# Antibody interface edits against a bacterial DUF3782 protein

The site on this bacterial DUF3782 domain-containing protein mixes basic side chains, aliphatic patches and accessible backbone. An antibody Fv must therefore complement charge and shape while replacing the hydrogen bonds that these groups would otherwise make with water. All structures and changes in binding described here were predicted, not measured.

Target: MNDKNEKEAEIDLLLVNKEYSLAVETKTTLTVEDIKNYIQRLDKLQKYPIRTILNTKLIGAVAGINIESDAGKYAYSQGLFVLKQKGEIVEIANDDKFKPREWEIK

Starting Fv: VH: QVQLQESGAELMKPGASVKLSCKTSGYTFTDYNIEWLKQRPGHGLEWVGEIDPKDGRTKYNEKFKGRATFTADTSSNMAYMQLSSLTTEDSAIYYCARVNTDLGNIDDYWGQGTSVTVSS VL: DIVMTQSPSSLSVSAGEKVTLSCKSSQSLLLFSGDTNMLAWYQQKPGQAPKLLIYGASKRYSGVPDRFTGSGSGTDFTLTISSVQAEDLAVYYCQNYLGVVLTFGAGTKLELK

Predicted complex (target, then binder):
Amino acid sequence: MNDKNEKEAEIDLLLVNKEYSLAVETKTTLTVEDIKNYIQRLDKLQKYPIRTILNTKLIGAVAGINIESDAGKYAYSQGLFVLKQKGEIVEIANDDKFKPREWEIK
Amino acid sequence: QVQLQESGAELMKPGASVKLSCKTSGYTFTDYNIEWLKQRPGHGLEWVGEIDPKDGRTKYNEKFKGRATFTADTSSNMAYMQLSSLTTEDSAIYYCARVNTDLGNIDDYWGQGTSVTVSS
Amino acid sequence: DIVMTQSPSSLSVSAGEKVTLSCKSSQSLLLFSGDTNMLAWYQQKPGQAPKLLIYGASKRYSGVPDRFTGSGSGTDFTLTISSVQAEDLAVYYCQNYLGVVLTFGAGTKLELK
């Protein structure tokens, strides 16, 4: 019974400037349900913002070592960056046609 | 050298309006928001609100909404706060401060403060 | 609004002593689930404007001496001055900057014996 716990979802605010904020949720294994929950948190953040992101367009990203195939497609379809971690390298899985969803924070 | 220089002390009567100024120098005025803070003995510091000098967008603490008005003049690098319908509760030191986005929207430079006294 | 509670309200110590100031918030100041707490400490000397000492709960602002240390997370925060000096006579304020409305504690007045 002494299995390793999977890392809980973590949201980091990695980049803020006068126009954009970037929120990243990191999980060891990324599932469709994780992405749905993350989108709900971004929706709440738009409605009840914190001071750091005021007057910016919020961009969402999800990151994982293991990304279930349907999770990556779902995140893309919802306007999220998908970041795949392979060892010490992080790769953007989105193609050049991807357009991120912008949560406008007033 | 970043500096915010505030206008001089004001002696006012109840019911009047006062306009405080904050002259900025040593940085690009439109790159940083200016916020205003009120300090009364025994009440500590209160946030009045802020202005984005680039486009004039304002945000007010609800406690001051309708009485406080912020403006900015980019040609002179001046921010202003007008406070109307003064009462003795408005007697305080008022600060302007620069908001630094690199520190997560925290006040890195403060003016020296303007004393406002409201008495009959 | 997030309520900030500071203790003690005043403190009298001898030069060279270690002091610890407490600040508690009514809500967590953690930025998401990360390590960053949106809490600042200010020093206000008599007749002067407040000066930023600590941001992010534990990061010293430029020019702040090493004797000032911020610590804590969530709702409980501490400012420690490891060896109080004469120039440290001031009121110390903690400040929430997570919420849209900035809120400050009532301050801790530090006096030297």

Binder residues are marked HC (heavy chain) or LC (light chain) and numbered sequentially along each chain; unmarked residues belong to the target. Each mutant was built on and compared with the template, the best design so far.

Initially, HC Glu35 and HC Glu50 formed salt bridges with Arg51, and HC Asp52 with Lys18. HC Asn105 and LC Leu98 hydrogen-bonded to the Arg51 backbone, while CDR-L1 lay against Ile11.

## Mutant 1

LC F32M with LC Y97N came out behind in the prediction. LC Phe32 had rested against Ile11, and LC Tyr97 had grazed Arg51. Losing both rings may have removed useful shape, but the mutant could not be placed reliably on the target.

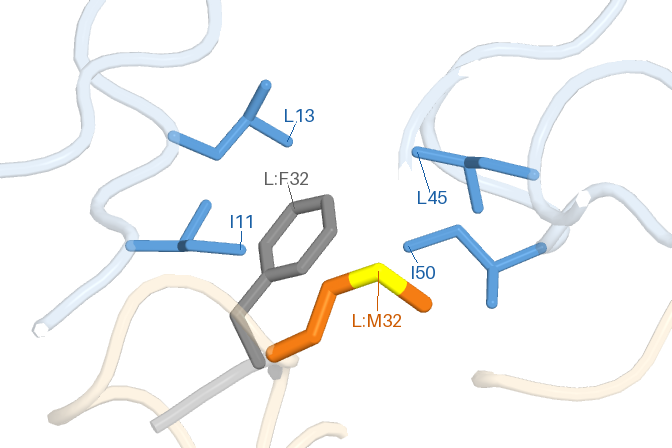
LC F32M overlaid on the template's pose near Ile11 and Ile50, with the old side chain gray, the new one orange and target residues blue. Here and below, any dashes link polar atoms that lie close in one sampled model; the text counts only contacts that most of the models share.

## Mutant 2

With LC F32P alone, predicted affinity rose. Proline kept the Ile11 contact, added Glu10 and Ile50, and formed a main-chain hydrogen bond with Ile11. Its compact ring probably shaped CDR-L1 for a closer approach. The HC Asp52 bridge to Lys18 and the HC Asn105 bond to Thr52 were lost, but the mutant became the template.

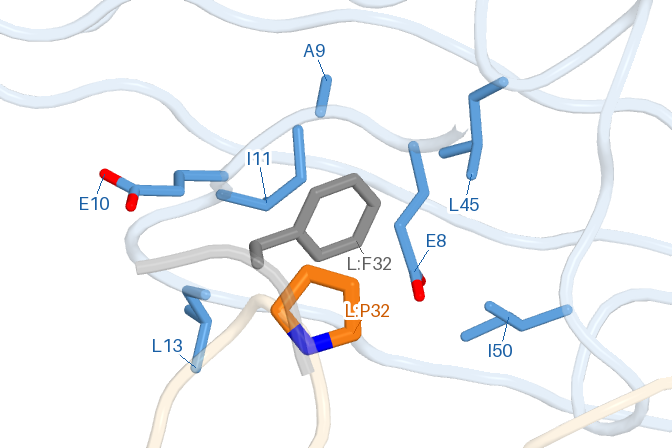
LC F32P beside Glu10, Ile11 and Ile50.

## Mutant 3

HC R57T, HC V99F and LC S33K weakened the modelled interaction. HC Arg57 had hydrogen-bonded to Asn55, and HC Val99 had bordered Arg51. LC Ser33 had paired with the Ile11 backbone and touched Leu13 and Leu14, where a long, charged lysine may fit poorly. No dependable pose emerged to test this.

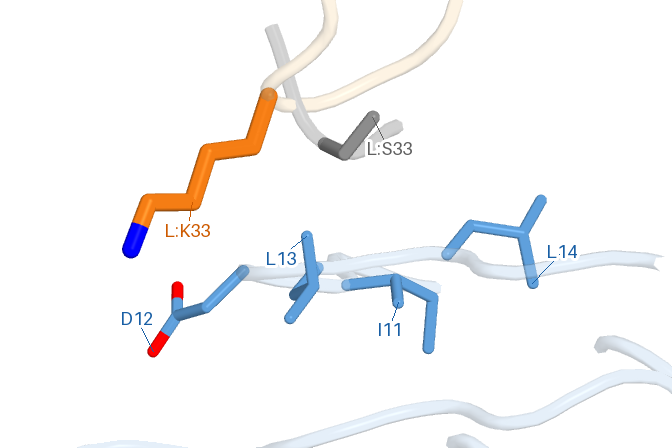
LC S33K beside the target segment from Ile11 to Leu14.

## Mutant 4

The mutant carrying HC N105Q, LC P32Y and LC L98F was less likely to bind, by the model. Each edit enlarged a residue that had hydrogen-bonded to target backbone, at Arg51 or Ile11. Such bonds need precise spacing, which extra bulk could disturb, although the new geometry remained uncertain.

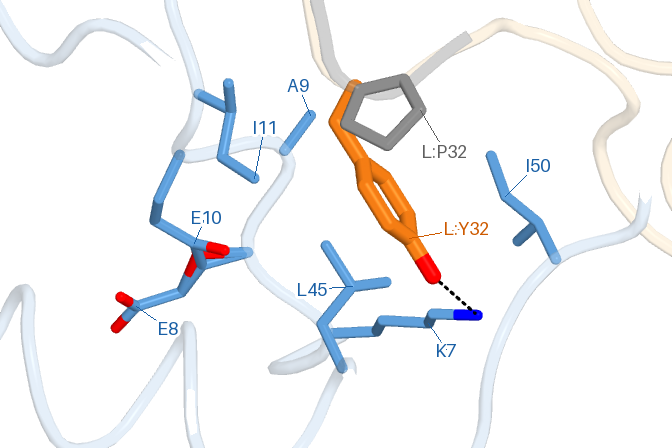
LC P32Y near Glu10, Ile11 and Ile50.

## Mutant 5

Predicted affinity fell with HC N105L and LC L102M. Both original residues had lain against Arg51. Leucine lacks the amide with which HC Asn105 had bonded to that residue's backbone, a plausible cost, but no reliable complex was obtained.

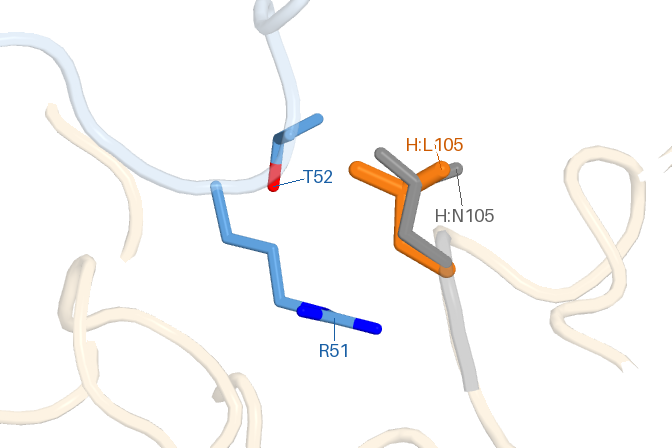
HC N105L overlaid on the template's pose near Arg51 and Thr52.

## Mutant 6

HC R57G, LC P32L and LC L98F came out behind in the prediction. LC Phe98 preserved the leucine's contacts with Ile50 and Arg51, whereas HC Gly57 and LC Leu32 made no lasting target contact. LC Ser33 also lost its backbone bond to Ile11. LC Leu31 reached Leu14, apparently too little compensation.

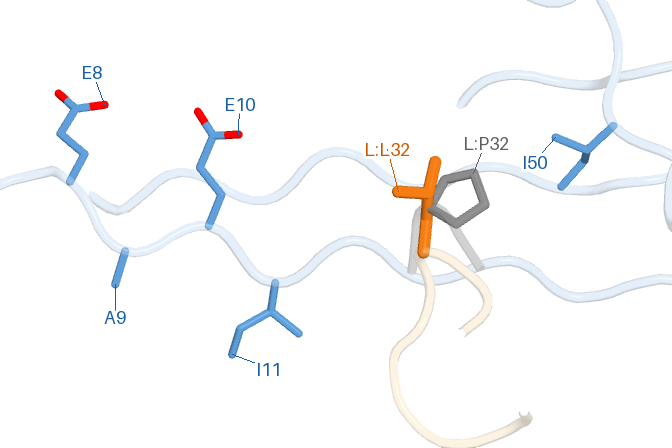
LC P32L near Glu10, Ile11 and Ile50.

## Mutant 7

For HC N33R, HC T101E and LC L102E, predicted affinity was lower. The original HC residues had only brushed Asn55 and Lys18, respectively, and LC Leu102 had touched Arg51. The glutamates seemed suited to basic neighbors, while the arginine added bulk and positive charge. Without a trustworthy pose, their effects could not be separated.

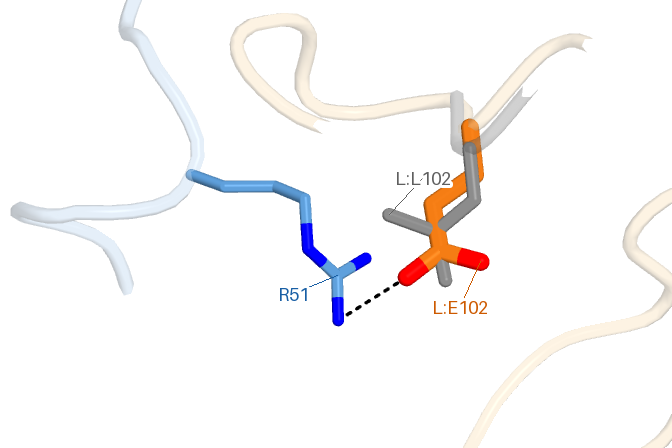
LC L102E beside Arg51.

## Mutant 8

HC D31T, LC S33V and LC Y97E made the modelled interaction much weaker. HC Asp31 and LC Tyr97 had lain at the margins of Lys18 and Arg51. A branched valine might hinder the backbone pairing that LC Ser33 had made with Ile11, but the binding mode was unresolved.

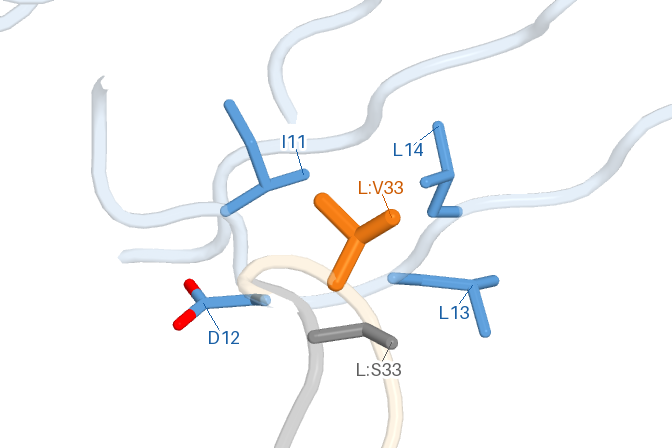
LC S33V overlaid on the template's pose beside Ile11 to Leu14.

## Mutant 9

With HC R57K, LC P32Y and LC S33G, the Fv was less likely to bind, by the model. The edits replaced an Asn55 hydrogen-bond partner and both CDR-L1 residues paired with Ile11. As in mutant 4, which also carried LC Tyr32, no convincing placement was found.

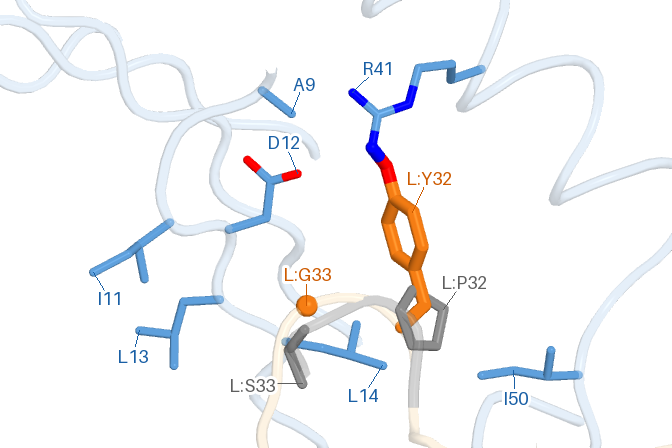
LC P32Y and LC S33G near Ile11, Leu13, Leu14 and Ile50.

## Mutant 10

HC R57K, HC I106L and LC S33G came out ahead in the prediction and were carried forward. LC Gly33 traded the serine's packing for backbone pairing with Leu14 as well as Ile11, perhaps because glycine allowed a closer fit. LC Leu31 reached Leu14, and LC Val100 gained a backbone hydrogen bond to Arg51.

HC Lys57 lost the Asn55 bond and sat near the like charge of Lys106, while HC position 106 stayed off the target. The contrast with mutant 9 pointed to the value of LC Pro32, although HC I106L may also have contributed.

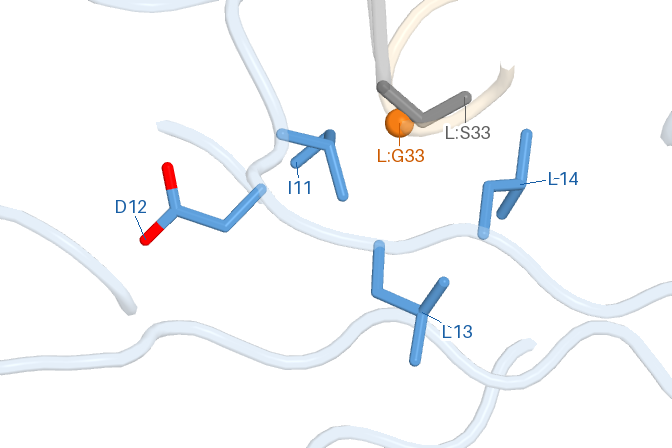
LC S33G beside Ile11 to Leu14.

## Mutant 11

LC L39V with LC G99R raised predicted affinity, giving a new template. LC Gly99 had only skirted Arg51; the long arginine reached Glu6 and hydrogen-bonded to its backbone. LC position 39 made no persistent contact before or after. The HC Glu50 bridge to Arg51 and CDR-L3 packing against Pro49 and Ile50 were lost, so the contacts only partly explained the gain.

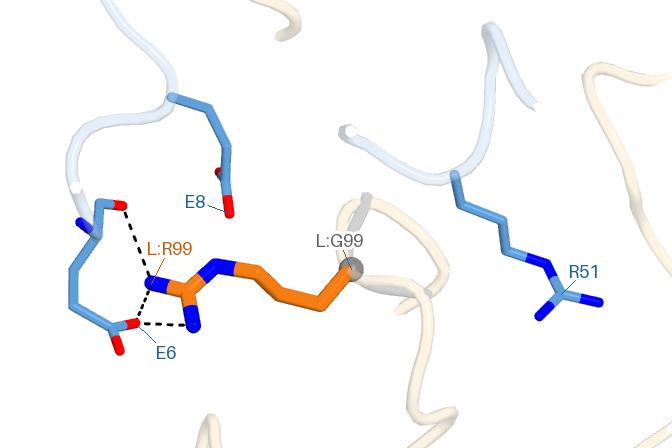
LC G99R with Glu6, Glu8 and Arg51.

## Mutant 12

Predicted affinity fell sharply with HC G104Y and LC G33D. The tyrosine turned a marginal Thr52 contact into packing, and CDR-L3 regained Pro49 and Ile50. However, LC Asp33 lost the backbone bonds to Ile11 and Leu14 and put an acid near Asp12. Broken pairing and charge repulsion probably outweighed the added packing.

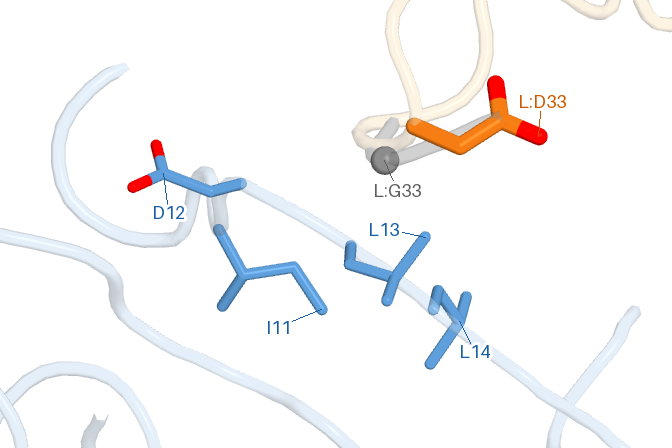
LC G33D beside Ile11, Asp12, Leu13 and Leu14.

## Mutant 13

The modelled interaction grew stronger with HC D52N, HC T101W and LC V101A, and all were retained. The broad tryptophan ring lay against Asn17 and Lys18, where threonine had only grazed the lysine. HC Asn52 came within reach of Asn55, while LC position 101 remained out of contact.

HC Asp31 bridged to Lys18, the HC Glu50 bridge to Arg51 returned, and LC Val100 regained Pro49, although LC Pro32 lost Ile50. Better engagement of the basic residues plausibly contributed.

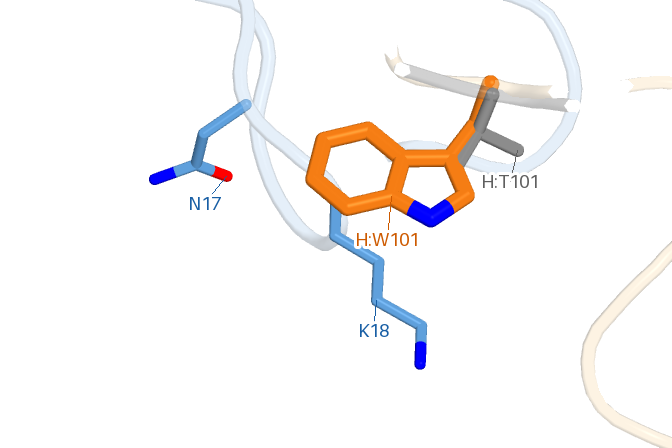
HC T101W beside Asn17 and Lys18.

## Mutant 14

HC W101E with HC N105W came out far behind in the prediction. The edits removed the ring against Asn17 and Lys18 and replaced the small amide that bonded to the Arg51 and Thr52 backbone. Tryptophan probably could not reproduce those bonds, though the model gave no firm pose.

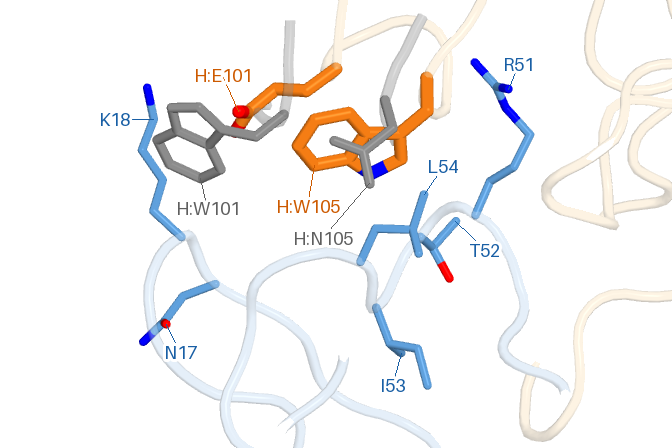
HC W101E and HC N105W near Asn17, Lys18, Arg51 and Thr52.

## Mutant 15

LC G33Y with LC L98G lowered predicted affinity. The tyrosine touched Asp12, Leu14, Ala23 and Tyr38 but gave up the glycine's backbone pairing, and LC Gly98 lost the leucine's main-chain bond to Arg51. LC Gly34 paired with Asp12 instead, and LC Leu31 left Leu14. Added packing, including LC Met38 against Thr52, apparently did not replace the lost bonds.

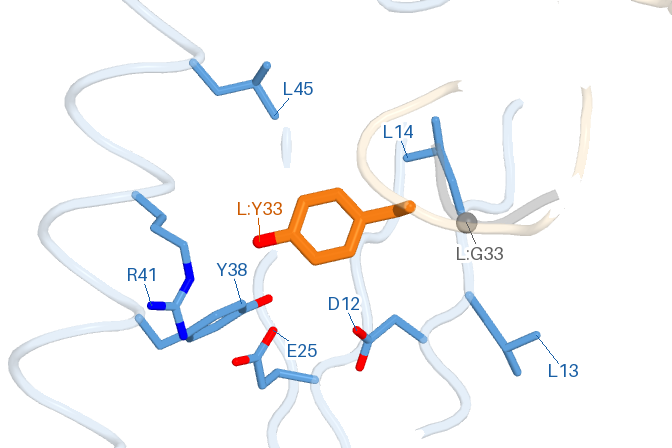
LC G33Y near Asp12, Leu14 and Tyr38.

## Mutant 16

Predicted affinity was higher with HC W101P and LC L102E, and both were kept. LC Glu102 preserved the leucine's contact with Arg51 and added a salt bridge. HC Pro101 gave up Asn17 but stayed against Lys18, whose bridging partner changed from HC Asp31 to HC Asp102.

HC Asn33 bonded to Asn55, HC Asp55 bridged to Lys106, and the like-charge approach of HC Lys57 disappeared. LC L102E had also appeared in mutant 7, so its accompanying edits or the template evidently mattered.

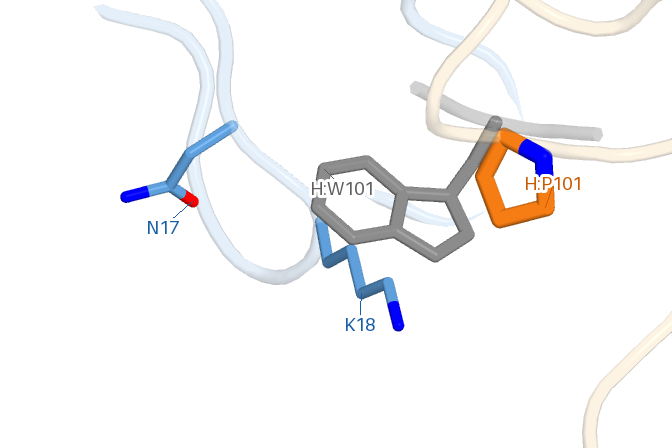
HC W101P beside Asn17 and Lys18.

## Final design

Mutant 16 was the best design, with a confidently modelled interface and far higher predicted affinity than the start. It carried HC D52N, R57K, T101P and I106L, and LC F32P, S33G, L39V, G99R, V101A and L102E.

Final Fv: VH: QVQLQESGAELMKPGASVKLSCKTSGYTFTDYNIEWLKQRPGHGLEWVGEINPKDGKTKYNEKFKGRATFTADTSSNMAYMQLSSLTTEDSAIYYCARVNPDLGNLDDYWGQGTSVTVSS VL: DIVMTQSPSSLSVSAGEKVTLSCKSSQSLLLPGGDTNMVAWYQQKPGQAPKLLIYGASKRYSGVPDRFTGSGSGTDFTLTISSVQAEDLAVYYCQNYLRVAETFGAGTKLELK

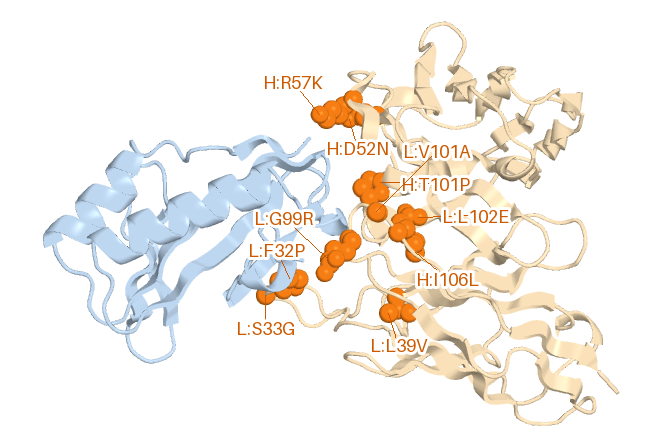
The final complex, with the target pale blue, the binder pale orange and side chains that differ from the start as orange spheres.

## What the predictions favor

The models favored surrounding Arg51 with acids at HC 35, HC 50 and LC 102, while HC Asn105 and LC Leu98 held its backbone. Along Ile11 to Leu14, they favored compact LC Pro32 and LC Gly33, with glycine providing the main-chain pairing. Only LC F32P was tested alone, so the other preferences are inferences from combinations.

Around these anchors, the preferred design placed aspartates at HC 102 and HC 55 against Lys18 and Lys106, and asparagines at HC 33 and HC 52 against Asn55. Aliphatic LC Leu31 and LC Val100 covered Leu14, Pro49 and Leu54.

The predictions argued against bulky, branched or charged residues at LC 33 and against replacing LC Pro32 or HC Asn105. Above all, they disfavored extra side-chain packing that came at the expense of hydrogen bonds to the target backbone.